Q: How does a small helical binder grip a site where aromatic rings and prolines lie among charged side chains and exposed backbone?

A: It has to cover the nonpolar surfaces without leaving polar groups short of partners. Here the site belongs to a thioredoxin-dependent peroxiredoxin from Nitrososphaerota. Every structure and binding outcome we discuss is a computational prediction, and none comes from an assay.

Q: The target sequence is: MEAKKDIHGENEIAKIGDTAHDFEFQDHQGKTFHLSDLIGKKRIVVYFYPKDFTPGCTIEAEEFSRDYNLFRNDNIEIIGISPDTNESHVKFREKMKIPYMLASDTRNEIAKKYGVYGLKKFMGKEYYGVNRSTFLIDTNGKISKIYEKVKPKGHSEEVLEYFKSINK

The starting minibinder, 72 residues long, is: SEEAFEKFMERVRRVIKENPELQKVLGEPEHYEYMERVLRQLWEADGGKYFGKMSPEQLKKLARRYIKVLLQ

Co-folded model of the target and the binder:
Amino acid sequence: MEAKKDIHGENEIAKIGDTAHDFEFQDHQGKTFHLSDLIGKKRIVVYFYPKDFTPGCTIEAEEFSRDYNLFRNDNIEIIGISPDTNESHVKFREKMKIPYMLASDTRNEIAKKYGVYGLKKFMGKEYYGVNRSTFLIDTNGKISKIYEKVKPKGHSEEVLEYFKSINK
Amino acid sequence: SEEAFEKFMERVRRVIKENPELQKVLGEPEHYEYMERVLRQLWEADGGKYFGKMSPEQLKKLARRYIKVLLQ
Repeated sequence: MEAKKDIHGENEIAKIGDTAHDFEFQDHQGKTFHLSDLIGKKRIVVYFYPKDFTPGCTIEAEEFSRDYNLFRNDNIEIIGISPDTNESHVKFREKMKIPYMLASDTRNEIAKKYGVYGLKKFMGKEYYGVNRSTFLIDTNGKISKIYEKVKPKGHSEEVLEYFKSINK
Repeated sequence: SEEAFEKFMERVRRVIKENPELQKVLGEPEHYEYMERVLRQLWEADGGKYFGKMSPEQLKKLARRYIKVLLQ
């Protein structure tokens, strides 16, 4: 599924029902995985964050890590995506004791395909960056829920509550 | 130019170092690195015309406002 453009030429956010864009990531041992390796087996939380070790990203990772056993018990995987290198992710994972996988998107290609690399403002001036966002992907590989402009605190619980609400 | 941006960032670092409240947050390498990446984009948009003219007091205000970005 190609990303749609808004009136400014920026990618529009992916939509519910779209096929999730595939991407690759590596574990601590350098083994390569693809998102598509999980399709048909698990539901997946894919969340985008701007930068390892910053306060918001730390809070988000802490809460997802705290809750990870609940996700895993419901056959749900979590993948965090940022423009940091795999080397940075190894350090971030170790410091935060992150039990799930992180994907390196150093050229923002994944974020662009999902439509979450876009225009931001600072002091009235425009720059580009990753908008904190979360995509829930069903076992058919379709996007089933989207959270835009995510606030880190409380977000893991928000996602868990959503999954509980649709399991009934 | 790259030299001009580096000199600008030297001024930003000085303001951070001289103000303990800024140093407490932006003295962390990863926080500083993220700020530098954002400021580089903004610098390149106009060749440093806007940010290059900032006084030390304006740089202090810039750093305080950037800390709010980090908390998002």

Each step is compared with the incumbent, the best design so far. What does Leu71→Val do?

A: Binder Leu71, in helix 5, rests against target Pro55. Predicted binding is essentially unchanged, so the starting design stays. Valine reaches the same proline, which suggests that leucine's extra carbon adds little.

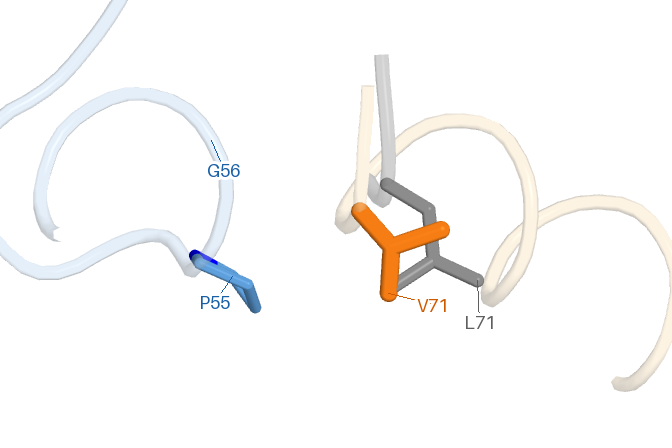
Leu71→Val, with the old side chain in gray, the new one in orange, and target Pro55 and Gly56 in blue. Dashes in these pictures mark polar contacts in a single prediction; the text counts only contacts that most of the models share.

Q: What about Tyr50→Lys, in helix 4?

A: The tyrosine lies against target Lys125. The variant is a poorer predicted binder. It has no reliably modelled placement, but swapping a ring for a positive charge beside another lysine plausibly trades packing for repulsion.

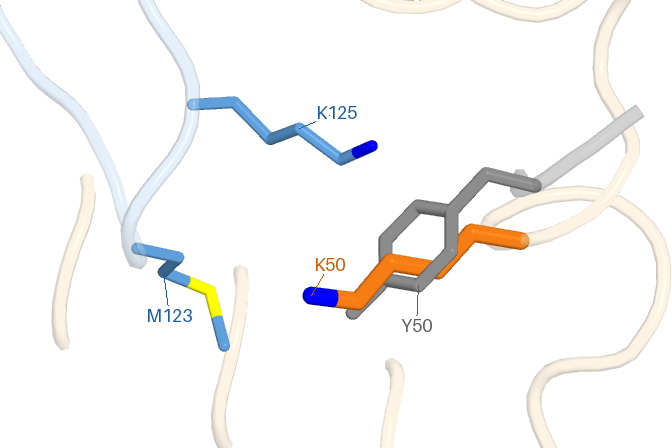
Tyr50→Lys near target Met123 and Lys125.

Q: And Leu71→Gln?

A: This again replaces the leucine on target Pro55. It comes out ahead in the prediction and becomes the incumbent. Glutamine touches the same proline, so the contacts don't explain the gain. Perhaps a polar group suits this spot near the chain's end.

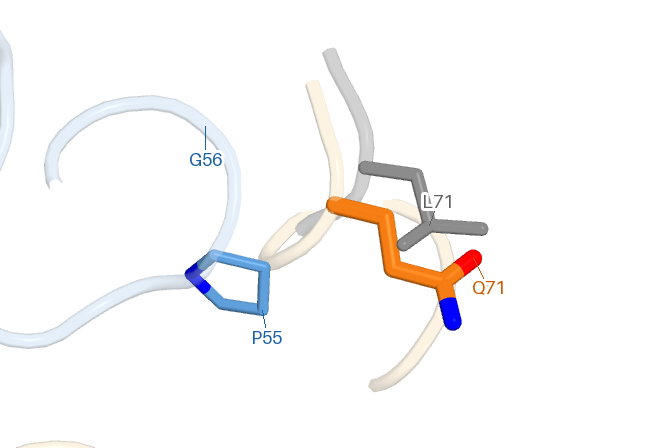
Leu71→Gln beside target Pro55 and Gly56.

Q: With Gln71 carried forward, how does Leu70→Val fare?

A: Binder Leu70, also in helix 5, covers target Thr54 and Pro55. The mutation brings a predicted loss. Valine meets target Phe122 and Tyr127 instead, and new contacts appear elsewhere, including a salt bridge from binder Asp46 to target Lys125. The shorter side chain seems to let the binder settle differently, without making up for the lost packing.

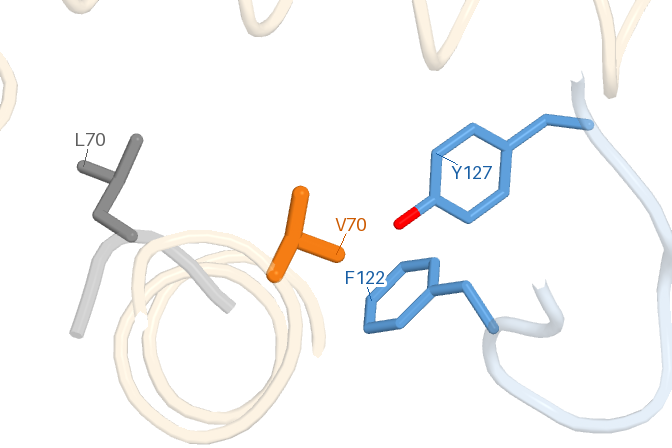
Leu70→Val with target Phe122 and Tyr127, the old binder overlaid on the new pose.

Q: What happens with Leu42→Phe?

A: From helix 3, the leucine nestles among target Phe122, Lys125, Glu126 and Tyr127. The variant is expected to be a much weaker binder. No dependable bound arrangement emerges, and the rigid ring is probably too bulky for that space.

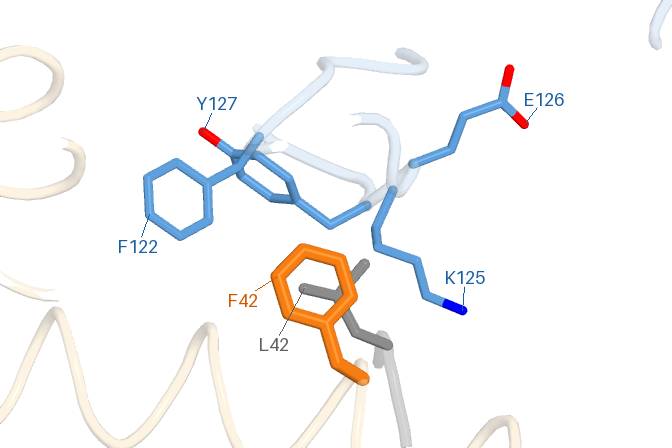
Leu42→Phe among target Phe122, Lys125, Glu126 and Tyr127.

Q: How about Tyr34→Gln + Val38→Tyr + Gln72→Val?

A: In helix 3, binder Tyr34 touches target Lys51 and binder Val38 touches target Tyr127, while the binder's terminal Gln72 makes a backbone hydrogen bond to target Arg132. The combination falls far behind in the prediction, and its docking is uncertain. Removing one ring and crowding in another could both hurt, though no single mutation can be blamed.

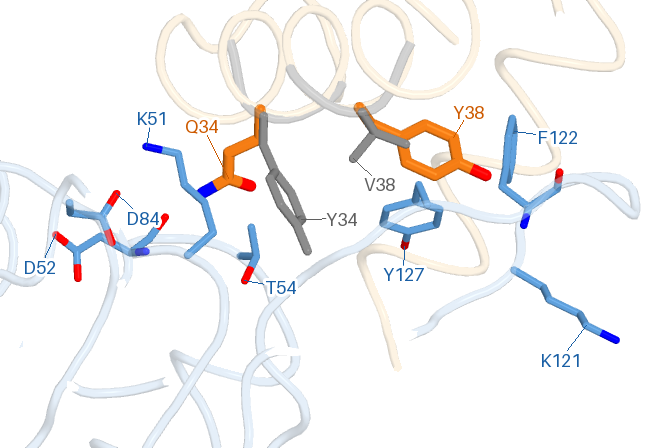
Tyr34→Gln + Val38→Tyr overlaid on the earlier pose, with target residues including Lys51, Phe122 and Tyr127.

Q: What does Arg65→Val do?

A: This helix 5 arginine lies along target Phe122 and Met123. Valine makes a poorer predicted binder, and of those two it reaches only Phe122. Its short, branched side chain may offer less surface and support the helix less well.

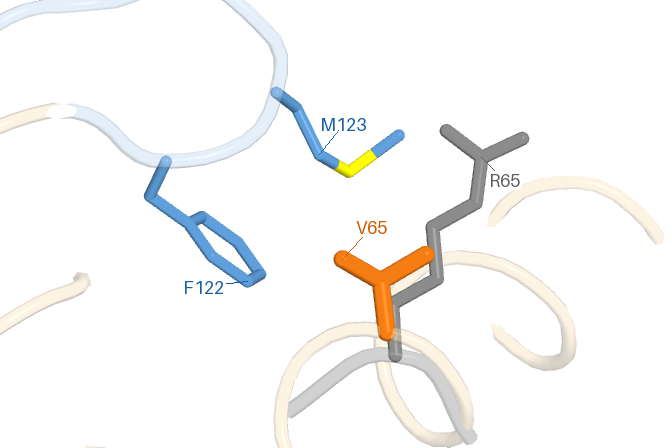
Arg65→Val beside target Phe122 and Met123.

Q: And Leu42→Asp?

A: That is the leucine surrounded by target Phe122, Lys125, Glu126 and Tyr127. The predicted loss is large, with no trustworthy pose. A carboxylate would likely be costly to bury against aromatic rings, especially near a glutamate. Together with the phenylalanine result, this suggests that both shape and nonpolar character matter here.

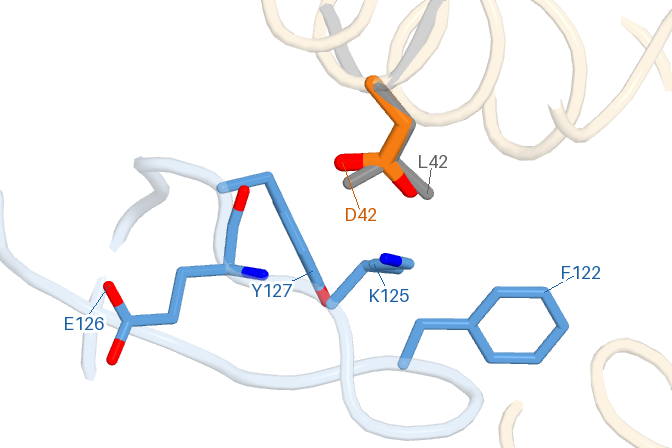
Leu42→Asp overlaid on the earlier pose, with target Phe122, Lys125, Glu126 and Tyr127.

Q: What comes of Gln41→Met?

A: The glutamine, in helix 3, leans on target Tyr127 and hydrogen-bonds to the backbone of target Tyr128. Methionine comes out behind in the prediction. It keeps the ring contact but has no amide for the hydrogen bond, which probably accounts for the loss.

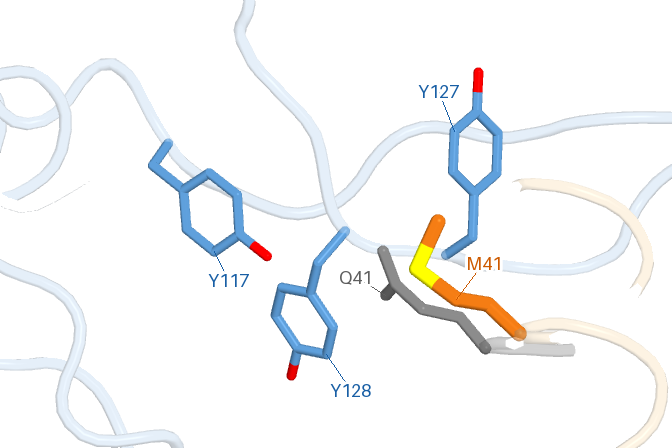
Gln41→Met near target Tyr117, Tyr127 and Tyr128.

Q: How does Gln71→Trp compare?

A: The glutamine sits against target Pro55. The prediction is about level, so the incumbent keeps Gln71. Tryptophan touches both that proline and target Ile59, a reminder that an added contact need not improve predicted binding.

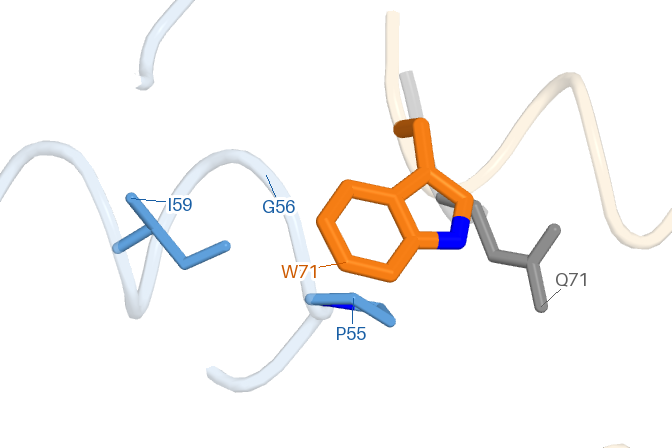
Gln71→Trp with target Pro55, Gly56 and Ile59.

Q: What about Leu70→Gln?

A: The leucine spans target Thr54 and Pro55. This variant is expected to be a weaker binder. Its backbone hydrogen-bonds to that of target Gly56, but the leucine's packing is gone, and binder Phe51 loses touch with target Lys125. A polar side chain appears to be a poor substitute on this patch.

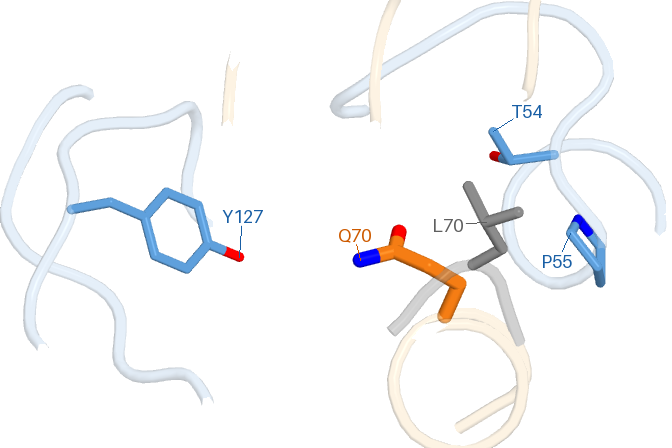
Leu70→Gln near target Thr54, Pro55 and Tyr127.

Q: And Gln72→Asn?

A: The binder's terminal residue hydrogen-bonds through its backbone to target Arg132. Predicted binding hardly moves, and the incumbent stands. Asparagine keeps the bond, presumably because it does not depend on side-chain length.

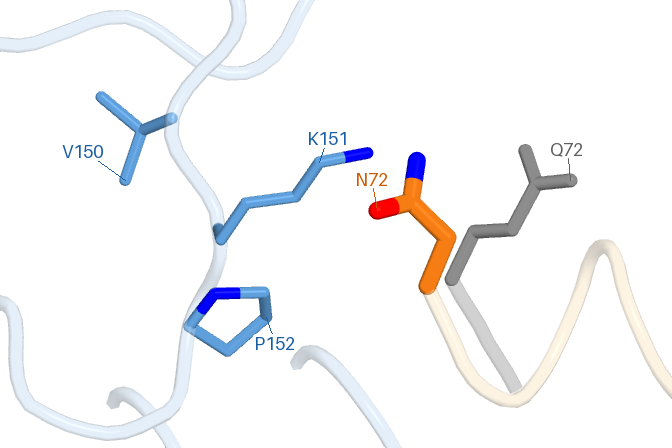
Gln72→Asn near target Val150, Lys151 and Pro152.

Q: What does Tyr66→Phe do?

A: This helix 5 tyrosine presses against target Phe122. The mutation gives a predicted gain and joins Gln71 in the incumbent. Phenylalanine has the same partner, so the contacts alone give no reason. Dropping the hydroxyl may spare the cost of pulling a polar group out of water.

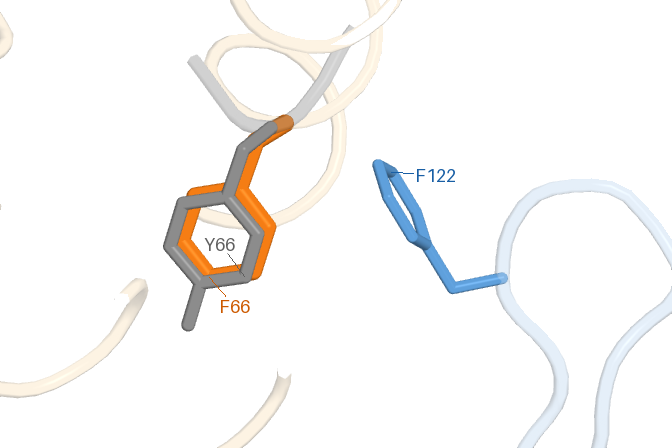
Tyr66→Phe beside target Phe122.

Q: How does His31→Thr + Met54→Tyr + Leu70→Asn fare?

A: Binder His31, in helix 3, hydrogen-bonds to the backbone of target Phe53 and touches target Thr54. Binder Met54, in a loop, grazes target Met123. Binder Leu70 covers target Thr54 and Pro55, with a backbone bond to target Gly56.

The result is a poorer predicted binder. Threonine keeps only the Thr54 contact, tyrosine stays marginal, and asparagine retains just the backbone bond. Elsewhere, binder Glu30 pairs with target Lys51 but nears the like charge of target Asp84, and binder Phe51, Val69 and Gln72 lose contacts. Losing the leucine is a plausible cause given the earlier steps, but it isn't isolated here.

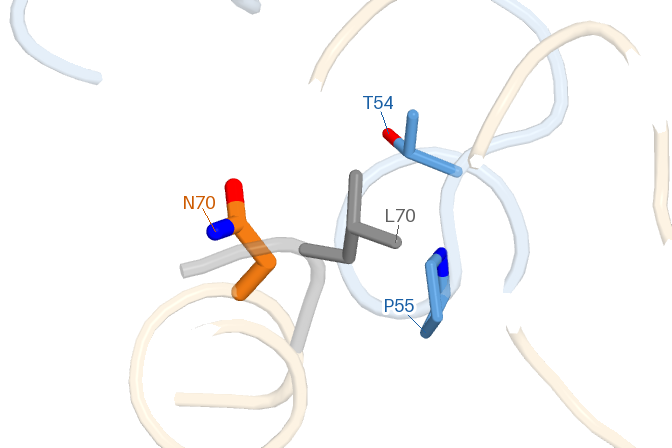
Leu70→Asn beside target Thr54 and Pro55.

Q: What about Glu30→Gly?

A: The glutamate, in helix 3, rests on target Phe53. Glycine comes out behind in the prediction. It leaves that ring and only brushes target Lys51. Lost packing and a more flexible helix could both contribute.

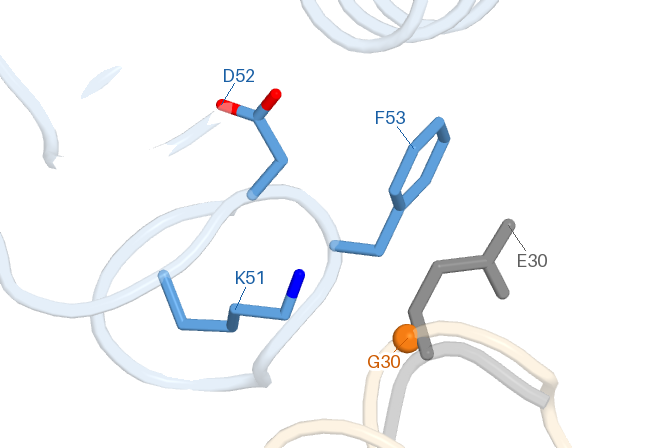
Glu30→Gly near target Lys51, Asp52 and Phe53.

Q: And Gln41→Ile?

A: In the incumbent, the glutamine contacts target Tyr127 and Tyr128 and bonds to the latter's backbone. Isoleucine brings a large predicted loss. It scarcely reaches Tyr127, so it gives up packing as well as the hydrogen bond, which may be why its setback is greater than methionine's.

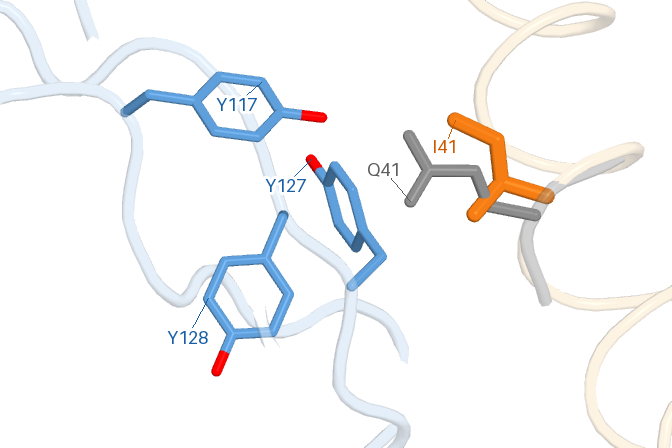
Gln41→Ile near target Tyr117, Tyr127 and Tyr128.

Q: What happens with Tyr34→Ile + Arg37→Pro + Gln71→Leu?

A: Binder Tyr34 lies against target Lys51, binder Arg37 puts a like charge near that lysine, and binder Gln71 skims target Pro55 and Gly56. The variant is a far poorer predicted binder and cannot be placed with confidence. Proline may disrupt helix 3, outweighing any relief from repulsion, though the other mutations could share responsibility.

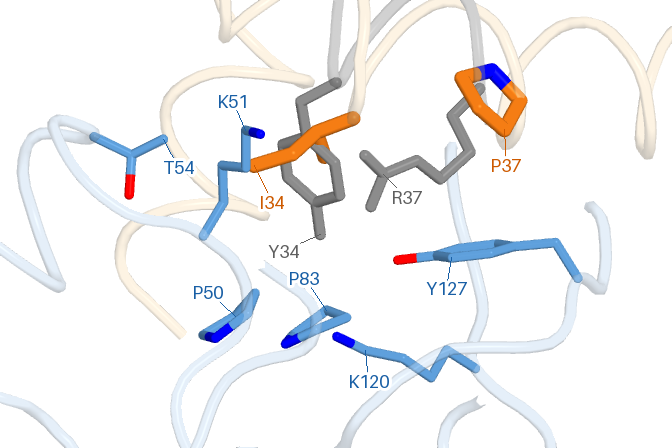
Tyr34→Ile + Arg37→Pro with target residues including Pro50, Lys51 and Tyr127.

Q: How about Phe51→Tyr?

A: The binder's phenylalanine, in helix 4, sits against target Lys125. With tyrosine, the design is expected to be a weaker binder. The new ring makes only glancing contact with that lysine, perhaps because it shifts to accommodate the hydroxyl.

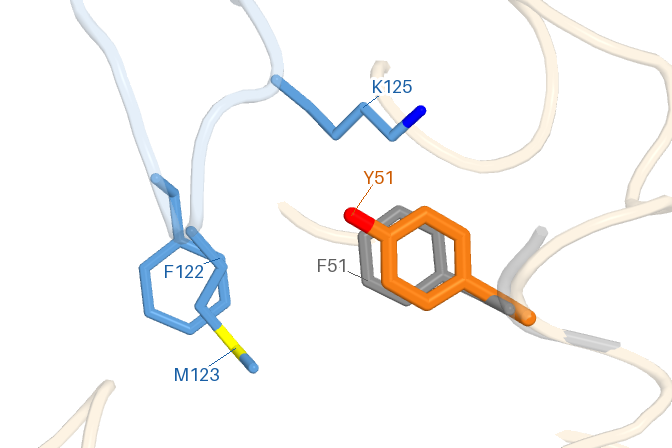
Phe51→Tyr near target Phe122, Met123 and Lys125.

Q: What does His31→Asn + Leu62→Met + Arg65→Glu do?

A: The histidine bonds to the backbone of target Phe53 and touches target Thr54. The leucine and arginine, both in helix 5, each contact target Phe122 and Met123. This combination comes out ahead in the prediction and becomes the incumbent.

Asparagine only skims target Phe53, Thr54 and Pro55, methionine keeps both partners, and glutamate keeps target Phe122. Binder Tyr34 picks up target Pro50, and binder Phe51 moves from target Lys125 to Phe122. Repacking around that ring may outweigh the lost hydrogen bond, but no one mutation can take the credit. Glutamate gives up target Met123 just as valine did, so that contact from position 65 seems dispensable.

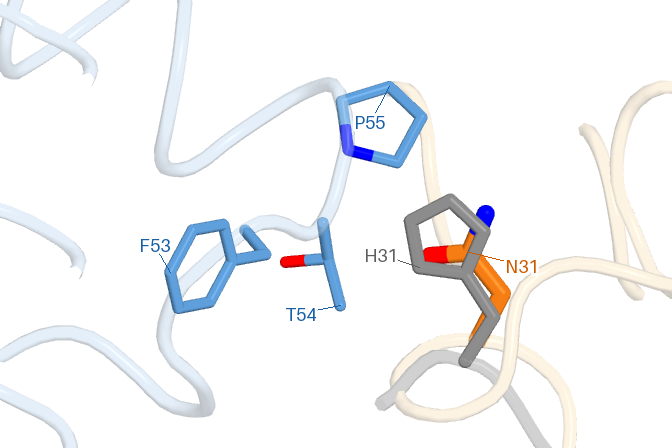
His31→Asn beside target Phe53, Thr54 and Pro55.

Q: Which design ranks highest overall?

A: The one carrying His31→Asn + Leu62→Met + Arg65→Glu + Tyr66→Phe + Leu71→Gln. It is expected to be a much stronger binder than the start, and its interface is modelled with confidence.

Its sequence is: SEEAFEKFMERVRRVIKENPELQKVLGEPENYEYMERVLRQLWEADGGKYFGKMSPEQLKKMAREFIKVLQQ

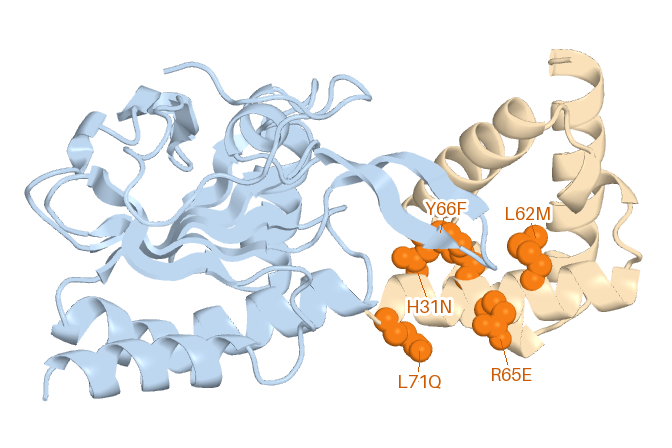
The final complex, with the target in pale blue, the binder in pale orange, and side chains that differ from the start as orange spheres.

Q: So what does this target want from a binder?

A: The predictions favor closely fitted, largely nonpolar packing around target Phe122 and Tyr127. Binder Leu42 touches both rings, binder Val38 meets Tyr127, and binder Phe51, Met62, Glu65, Phe66 and Val69 gather around Phe122. Phenylalanine is preferred to tyrosine at binder positions 51 and 66.

They also favor glutamine at binder position 41, bonding to the backbone of target Tyr128, and leucine at 70, covering target Thr54 and Pro55. Binder Tyr50 on target Lys125 and binder Glu30 on target Phe53 are worth keeping. Binder Tyr34 may be too, though it changes only alongside other mutations. Binder positions 71 and 72 are more tolerant, with glutamine ahead of leucine at 71.

On the binder, the predictions argue against a bulky ring or an acid at 42, a nonpolar replacement at 41, a shorter or polar side chain at 70, lysine at 50, valine at 65, glycine at 30 and, less certainly, proline within helix 3.